# Reading a Nanobody Interface Around a Shared Methionine

One methionine on this target draws side chains from all three binding loops of the nanobody docked against it. Around it lie greasy residues, and beyond those a scatter of charges. The target is a SnoaL-like domain-containing protein from Streptomyces, and the question throughout is which changes in the nanobody suit that surface. Everything here, structures and outcomes alike, is computed from how a model rates the interface; nothing has been measured.

Target sequence: MTEHPTPLHTLYGRWLEDLWNGDPSVAAEIVSPDFVGHWPDHEVHGPDGLAAAVRETHAMFDGVSFTLAVGPLVDGDMVAGRWIGSGKSRQGTARFIGNDILRARDGLFTEYWVATVVLP

Starting nanobody: QVQLVESGGGLVQAGGSLRLSCAASRRISGRYFVAWFRQAPGKEREFVAKIHIEFGLTTYGDSVKGRFTISRDKGKNTVYLQMDSLKPEDTAVYYCAAGRGPRDSDPAEDFEYWGQGTQVTVSS

Predicted complex (target, then binder):
């Protein structure tokens, strides 16, 4: 885990460790009420929508984790990171990778774009 | 609204194989499972197999484990059911369905879109 000397480096650390690797109920501490998350085929709205999306992902596996592989990179109000996901299931361990792009305002993420690939 | 269309059914001798296809009229959300169910005359609809579109996680009914394989082609909005080592007991109308729901529960009520069905008949 890299150090996060800026507020947005710290916020992205919470995004991965406290939210995606942790407790979906913290979503409102990390994203704004007007948050929009862009998945390839749908959108997720607000902290409640994000928490539900995280819960749904957690429910697909017998344990899932996300590890930062590249970044986070911060430029102005934008954050980017690349992660590797690992999820256990009855079929063994699923592996997947993803790129996060996030926009922030007033110390909270307001918009999110994600691209994910499930590895063979 | 998503429309699902099954194809690939037919008559086959016991021990044979068939491949069913389920084509969707538009892209199915990665949050969804696509499932196959089957119904023989006078019987309740039986879960056969499902696949999670985004994660590729699969679940099979006990009666088909090891004989049937479900797969997906995200690029063509199509899900397949490869049926090998077919038995007369596999004779049924096979339905494709799409819906969200828990990984470990397969009630038909969790599936909101359904195809019209394709007949599979396995002769002895």
């Amino acid at each position: 885990m890299t150090e996060h000397p800026t507020p947005l480096h710290t916020l992205y650390g919470r995004w991965l460790e406290d939210l995606w690797n942790g407790d979906p109920s913290v979503a409102a501490e990390i994203v704004s009420p007007d948050f929009v998350g862009h998945w390839p085929d749908h959108e997720v709205h607000g902290p409640d929508g994000l928490a539900a999306a995280v819960r749904e992902t957690h429910a697909m596996f017998d344990g899932v984790s996300f590890t930062l592989a590249v970044g986070p990179l911060v430029d102005g109000d934008m954050v980017a990171g690349r992660w590797i996901g690992s999820g256990k299931s009855r079929q063994g361990t699923a592996r997947f990778i993803g790129n996060d792009i996030l926009r922030a305002r007033d110390g909270l993420f307001t918009e999110y774009w994600v691209a994910t690939v499930v590895l063979p | 609204q998503v429309q699902l269309v099954e194809s690939g059914g037919g008559l086959v001798q016991a021990g044979g194989s068939l491949r069913l296809s389920c084509a969707a009229s538009r892209r199915i959300s990665g949050r969804y499972f696509v499932a196959w169910f089957r119904q023989a005359p006078g019987k309740e609809r039986e879960f056969v197999a499902k696949i999670h579109i985004e994660f590729g996680l699969t679940t099979y009914g006990d009666s088909v484990k090891g004989r049937f394989t479900i797969s997906r082609d995200k690029g063509k909005n199509t899900v397949y059911l490869q049926m090998d080592s077919l038995k007369p007991e596999d004779t049924a109308v096979y339905y494709c369905a799409a819906g969200r729901g828990p990984r470990d529960s397969d009630p038909a009520e969790d599936f909101e879109y359904w195809g019209q069905g394709t007949q599979v008949t396995v002769s002895s």

Numbering simply runs along each chain, so it won't match standard antibody schemes. Every mutation is in the binder.

The methionine is target Met60. In the starting model, the binder's Phe33 (CDR1), His52, Phe55 and Leu57 (CDR2) and Arg103 (CDR3) all rest against it. Charge pairs surround this patch: binder Arg31 and Arg100 with target Glu56, Arg103 with target Asp62, and Asp104 with target Arg90. Thr58 bonds to target Gln91 at one edge, while Gly30 reaches target Asp41 at another. Each round changes the incumbent, the best design so far, and a mutation is kept only if the result ranks higher.

## CDR1 beside target Asp41

What does aspartate in place of Ser29 do at the tip of CDR1? It brings a large predicted loss, and the incumbent stands. Ser29 only grazes target Asp41 and His42, yet with aspartate there the model no longer settles on a docking it trusts. A likely reason is charge: the new side chain is negative, and so is Asp41.

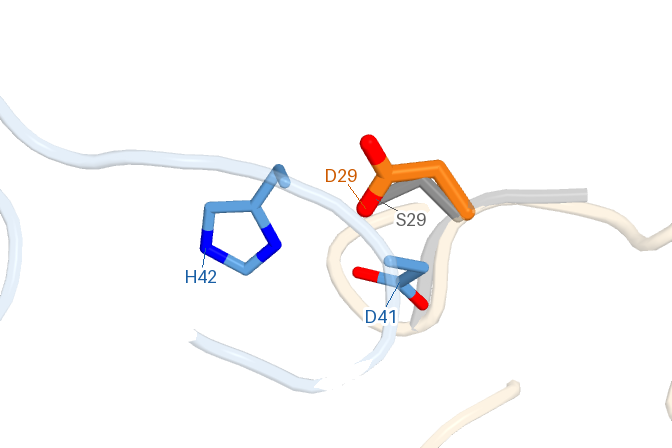
Aspartate in place of Ser29, laid onto the earlier pose near target Asp41 and His42, with the old side chain gray, the new one orange and the target blue. Only one of the repeated predictions is pictured each time, with dashes for its possible hydrogen bonds; only those that persist from model to model count as bonds in the text.

And next door, histidine in place of Gly30? This too is a large predicted loss, so glycine stays. Gly30 uses its backbone to hydrogen-bond with target Asp41, and the variant yields no reliable arrangement in which to look for that bond. Glycine has no side chain, so histidine's added bulk may be what the site can't accommodate.

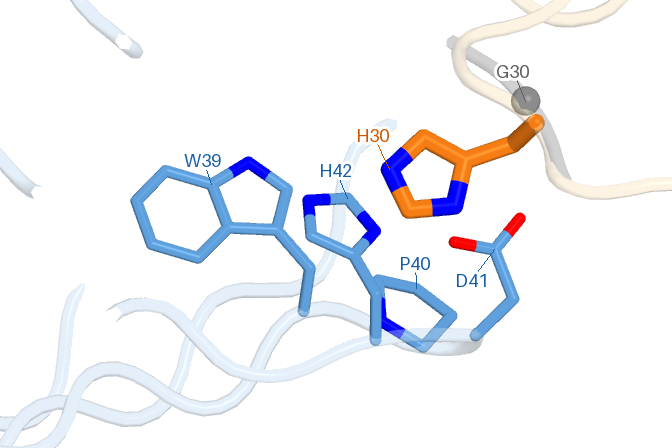
Histidine in place of Gly30, laid onto the earlier pose, with target Trp39, Pro40, Asp41 and His42.

## CDR2 and CDR3 around Gln91, Met60 and Phe61

Thr58, in CDR2, hydrogen-bonds to target Gln91 through both its backbone and its side chain. Does valine in place of Thr58 matter? The prediction is essentially level, and the incumbent is unchanged. Valine cannot make the side-chain bond, but the backbone bond remains and the new side chain nestles against Gln91. That contact may offset the lost polarity.

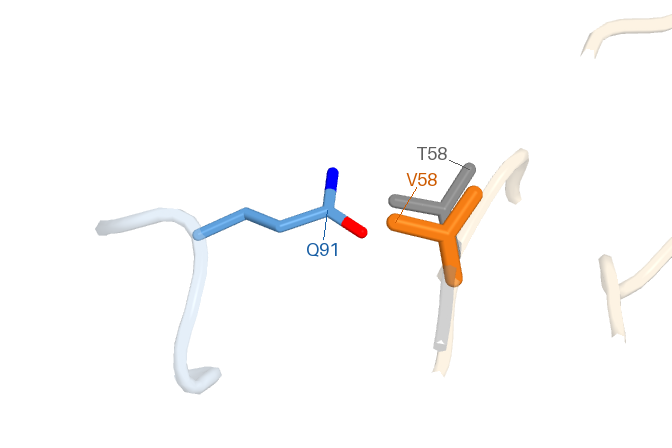
Valine in place of Thr58, beside target Gln91.

How does CDR3 respond to proline in place of Gly101? With a clear predicted gain, so Pro101 joins the incumbent. The contacts don't explain it: Gly101 merely brushes target Met60, and Pro101 has no lasting contact with the target at all. Proline's stiffer backbone may help hold the loop, though that is only an inference.

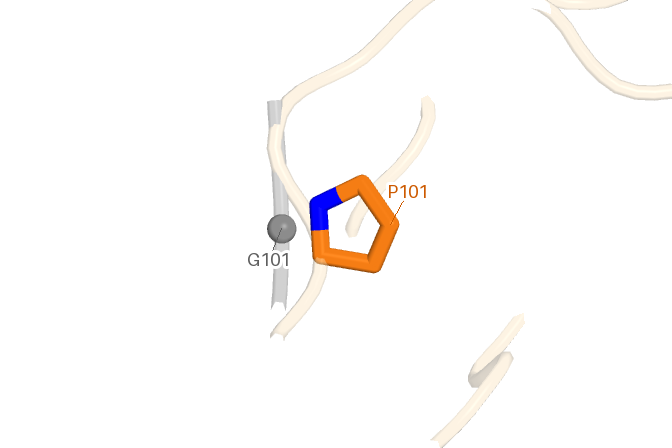
Proline in place of Gly101, with no target residue close enough to be drawn.

What about isoleucine in place of Leu57, on the greasy side of CDR2? The outcome is a predicted tie, and leucine stays. Leu57 rests on target Met60, whereas isoleucine leans on target Phe61 instead. Elsewhere, the salt bridge between binder Asp104 and target Arg90 drops out of the model. Both side chains are nonpolar and similar in size, which may be why the swap is tolerated.

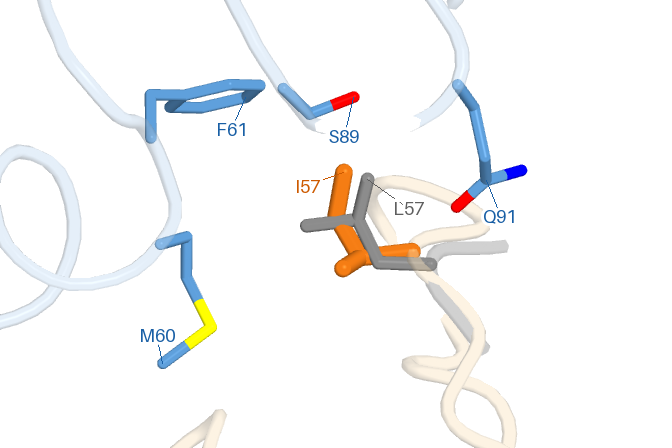
Isoleucine in place of Leu57, near target Met60, Phe61, Ser89 and Gln91.

## Charges and the Gln91 edge

With Pro101 now present, how does aspartate in place of Ser29 fare? It again gives a large predicted loss and is not kept. Ser29 still has only slight contact with target Asp41 and His42, and the aspartate version still lacks a dependable pose. The same inference holds: a negative side chain is a poor match for negative Asp41 in this setting.

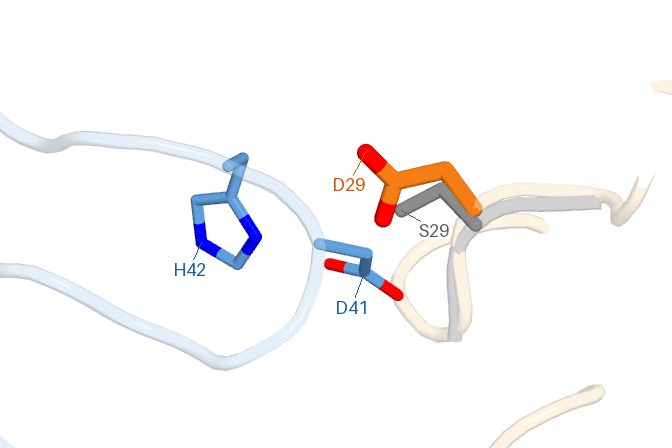
Aspartate in place of Ser29, laid onto the pose of the design carrying Pro101, with target Asp41 and His42.

Glutamine in place of Asp104 keeps a polar side chain but removes its charge. Is polarity enough? Apparently not: the predicted loss is large, and Asp104 stays. The aspartate forms a salt bridge with target Arg90; with glutamine, the model finds no docking it can stand behind. Losing the negative charge opposite a positive arginine is the likely cost.

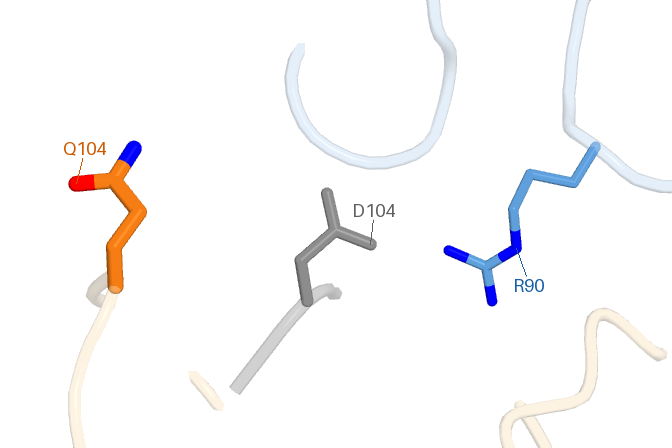
Glutamine in place of Asp104, laid onto the earlier pose beside target Arg90.

Can isoleucine in place of Thr58 serve at the Gln91 edge? It comes out about even in the prediction, and threonine remains. The side-chain hydrogen bond to target Gln91 goes, the backbone bond stays, and binder Gly56 gains a backbone bond to the same glutamine. As with valine, a bulkier nonpolar side chain seems an acceptable trade for the lost hydroxyl.

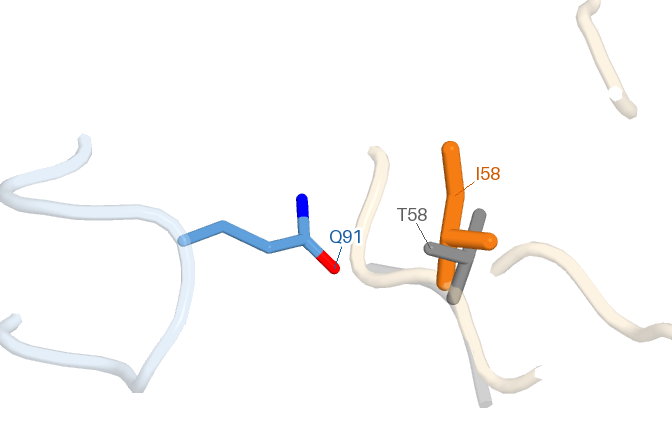
Isoleucine in place of Thr58, beside target Gln91.

## CDR2 and CDR3 over the greasy patch

Now three CDR2 mutations arrive together: tryptophan in place of Glu54, serine in place of Leu57 and leucine in place of Thr58. What is their joint effect? A large predicted loss, with the incumbent retained. Before the change, Glu54 skims target Thr116 and Val118, Leu57 sits on Met60, and Thr58 bonds to Gln91. Afterward no trustworthy pose remains. Small, polar serine is a plausible weak point over Met60, but this round cannot separate the three.

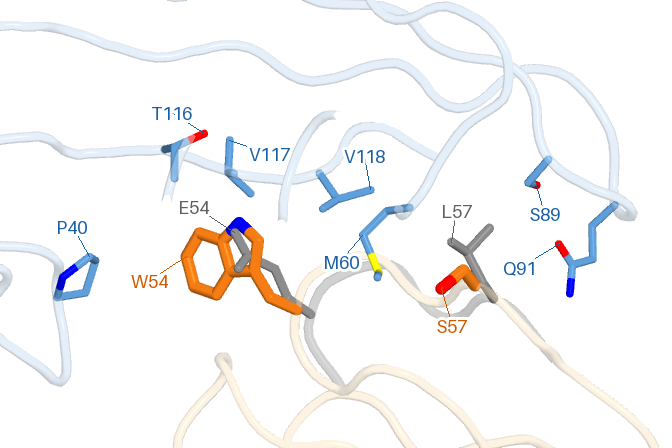
Tryptophan in place of Glu54 and serine in place of Leu57, with target Pro40, Met60, Ser89, Gln91, Thr116, Val117 and Val118.

Arg103, in CDR3, touches both grease and charge. Would phenylalanine in place of Arg103 do the same job? The prediction says no, with a large loss, and the arginine is kept. Its side chain bonds to the backbone of target Met60, lies against Met60 and Phe61, and forms a salt bridge with target Asp62. Phenylalanine gives no confident docking. It could offer grease, but not the positive charge that Asp62 probably calls for.

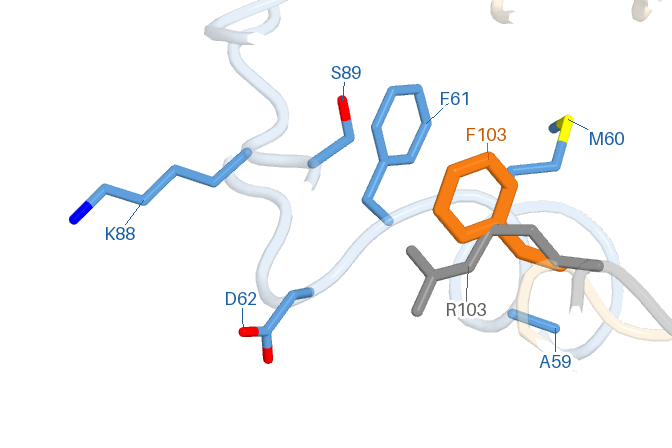
Phenylalanine in place of Arg103, laid onto the earlier pose with target Ala59, Met60, Phe61, Asp62, Lys88 and Ser89.

## CDR2 between Ala94 and Gln91

What does proline in place of Gly56 bring to the bend of CDR2? A clear predicted gain, and Pro56 enters the incumbent beside Pro101. Gly56 had little more than a passing touch with target Gln91; Pro56 settles against target Ala94. In exchange, binder His52 loses its contact with Met60. A nonpolar ring against nonpolar alanine is a reasonable explanation for the gain.

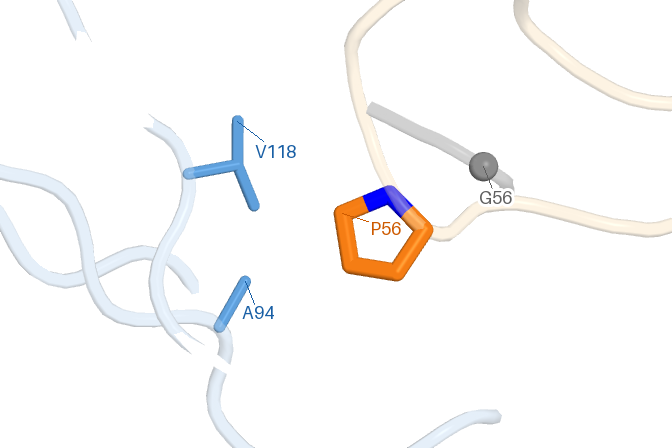
Proline in place of Gly56, with target Ala94 and Val118.

On this new incumbent, can serine in place of Thr58 hold the Gln91 edge, given that it too has a hydroxyl? The result is a clear predicted loss, so threonine stays. Serine keeps the backbone bond to target Gln91 but not the side-chain one. Valine and isoleucine lost that same bond and stayed level, so the missing bond alone is a poor explanation; serine's smaller size may matter more.

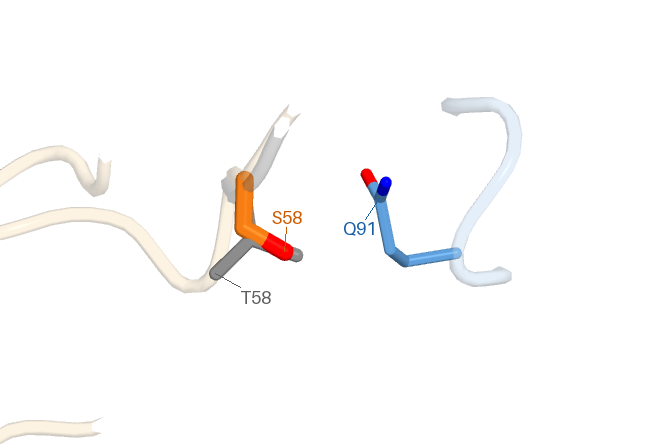
Serine in place of Thr58, beside target Gln91.

## All three loops together

Next, one mutation falls in each loop: aspartate in place of Ser29, isoleucine in place of Leu57 and alanine in place of Pro107. Where does the trio land? On a large predicted gain, and all three are carried forward with Pro56 and Pro101.

The contacts don't account for it. Asp29 sits near target Asp41, a like charge, and Ile57 moves from Met60 to Phe61, while position 107 has no steady target contact before or after. Other contacts vanish: Arg31's salt bridge with target Glu56, Glu54's hydrogen bond to target Thr116, and Arg103's contact with Phe61. Aspartate at 29 lost heavily when tried alone, so its effect may depend on its company. None of the three can claim the credit.

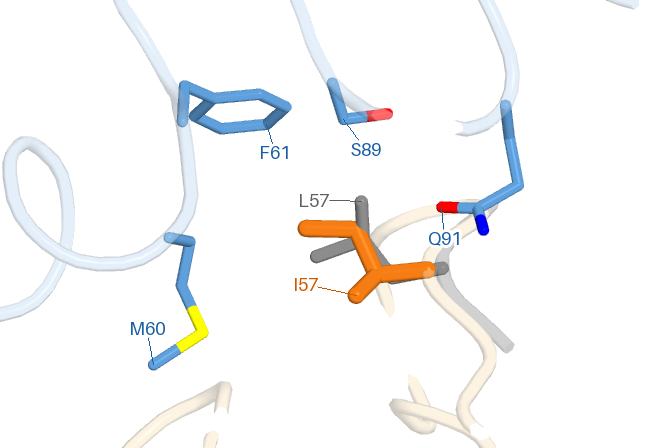
Isoleucine in place of Leu57, near target Met60, Phe61, Ser89 and Gln91.

Can the greasy contacts be rebuilt with leucine in place of Phe55, tryptophan in place of Ile57 and phenylalanine in place of Pro101? Together they produce a large predicted loss, and the incumbent holds. Phe55 spans target Met60, Phe61 and Phe96, Ile57 rests on Phe61, and Pro101 lightly touches Met60. The changed version has no pose worth trusting. Altered size at several neighboring points may upset the fit, but the culprit stays unidentified.

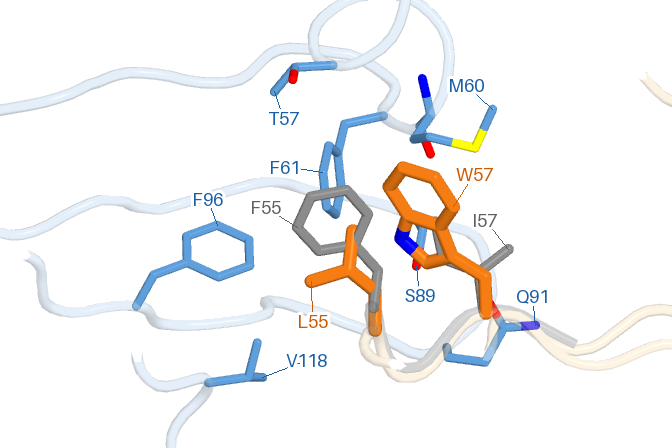
Tryptophan in place of Ile57 and leucine in place of Phe55, laid onto the earlier pose with target Thr57, Met60, Phe61, Ser89, Gln91, Phe96 and Val118.

What if the charges in CDR1 are softened, with asparagine in place of Asp29 and glutamine in place of Arg31, alongside leucine in place of Thr58? That set carries a large predicted loss and is dropped. Yet its contacts look respectable: Asn29 grazes target Asp41 and His42, Gln31 bonds to His42 and Glu56, and Leu58 keeps its backbone bond to Gln91 while touching it with its side chain. These contacts don't explain the loss, and the three mutations can't be told apart.

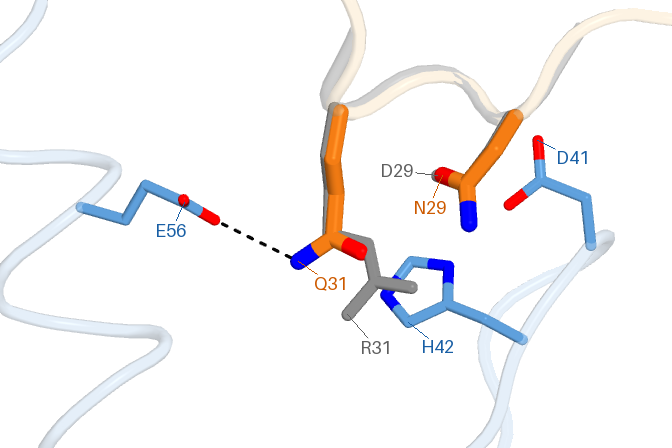
Glutamine in place of Arg31 and asparagine in place of Asp29, with target Asp41, His42 and Glu56.

And serine in place of Asp29, isoleucine in place of Arg31 and leucine in place of Ile57? Here too the predicted loss is large, leaving the incumbent untouched. Two of these restore starting residues, while the third removes a positive charge from a side chain that lies against target His42. No confident arrangement survives. Losing that charge near Glu56 could contribute, but nothing here isolates it.

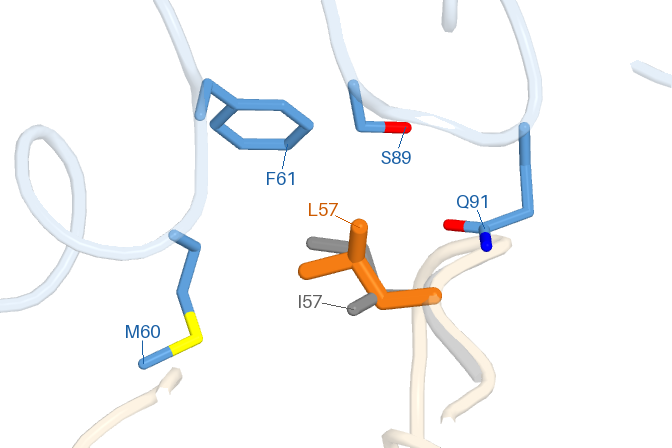
Leucine in place of Ile57, laid onto the earlier pose with target Met60, Phe61, Ser89 and Gln91.

## The strand at Thr116 and Val118

Finally, what does tryptophan in place of Glu54 do by itself? It gives a clear predicted loss, and glutamate remains. Glu54 hardly meets target Thr116 and Val118, whereas tryptophan lies across Thr116, Val117 and Val118. More contact, then, but a lower rank. The contacts don't say why; fitting such a large side chain may carry a cost of its own.

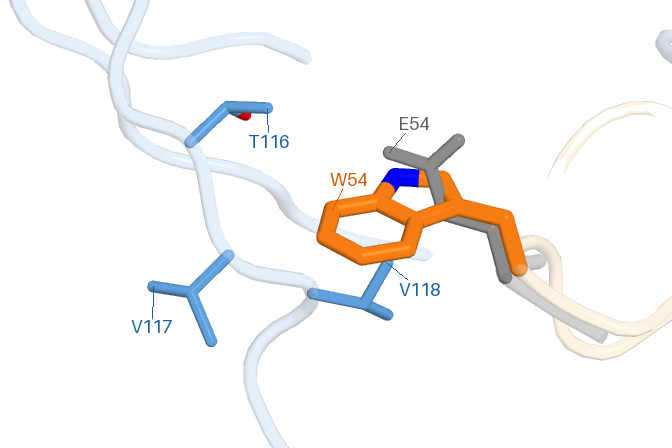
Tryptophan in place of Glu54, with target Thr116, Val117 and Val118.

The overall best is therefore the design with Asp29, Pro56, Ile57, Pro101 and Ala107, a large predicted gain over the start with a confidently modelled interface.

Final nanobody: QVQLVESGGGLVQAGGSLRLSCAASRRIDGRYFVAWFRQAPGKEREFVAKIHIEFPITTYGDSVKGRFTISRDKGKNTVYLQMDSLKPEDTAVYYCAAGRPPRDSDAAEDFEYWGQGTQVTVSS

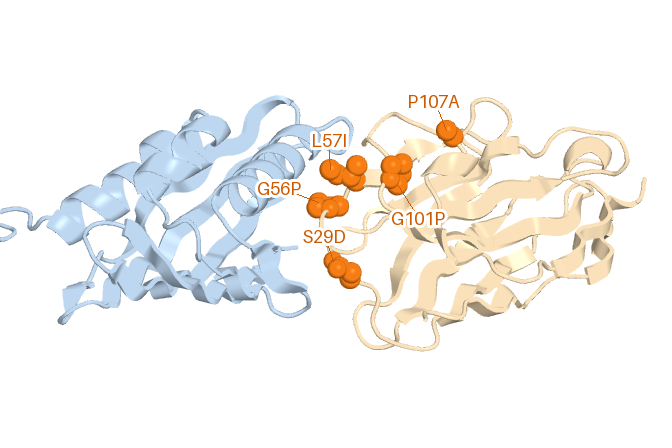
The whole final complex, with the target pale blue, the binder pale orange and the side chains that differ from the start shown as orange spheres.

## What this target wants from a binder

The predictions favor a greasy center with well-placed charges around it. Over target Met60, Phe61 and Phe96, binder positions 33, 55 and 57 carry nonpolar side chains. At 57, leucine and isoleucine are near equals when swapped alone; serine and tryptophan appear only in losing groups, so caution is fairer than a ban.

Charge matters at the CDR3 end. Arginine at 103 faces target Asp62, and phenylalanine is a poor substitute. Aspartate at 104 faces target Arg90, where neutral glutamine fares badly. Arg100 pairs with target Glu56 in the final model, but no round tests it. Arg31 is worth keeping too, though it was changed only in company.

At the edges, glycine at 30 suits the backbone bond to target Asp41, and histidine there is best avoided. Position 58 keeps its backbone bond to target Gln91 and accepts threonine, valine or isoleucine, while serine is weaker. Proline is favored at 56, against target Ala94, and at 101, where its benefit isn't visible in the contacts. At 54, glutamate is preferred to tryptophan, a reminder that added contact is not always added predicted affinity.

Position 29 deserves the most doubt. Aspartate there loses alone but belongs to the winning trio, so it is best judged with its partners, not as a rule.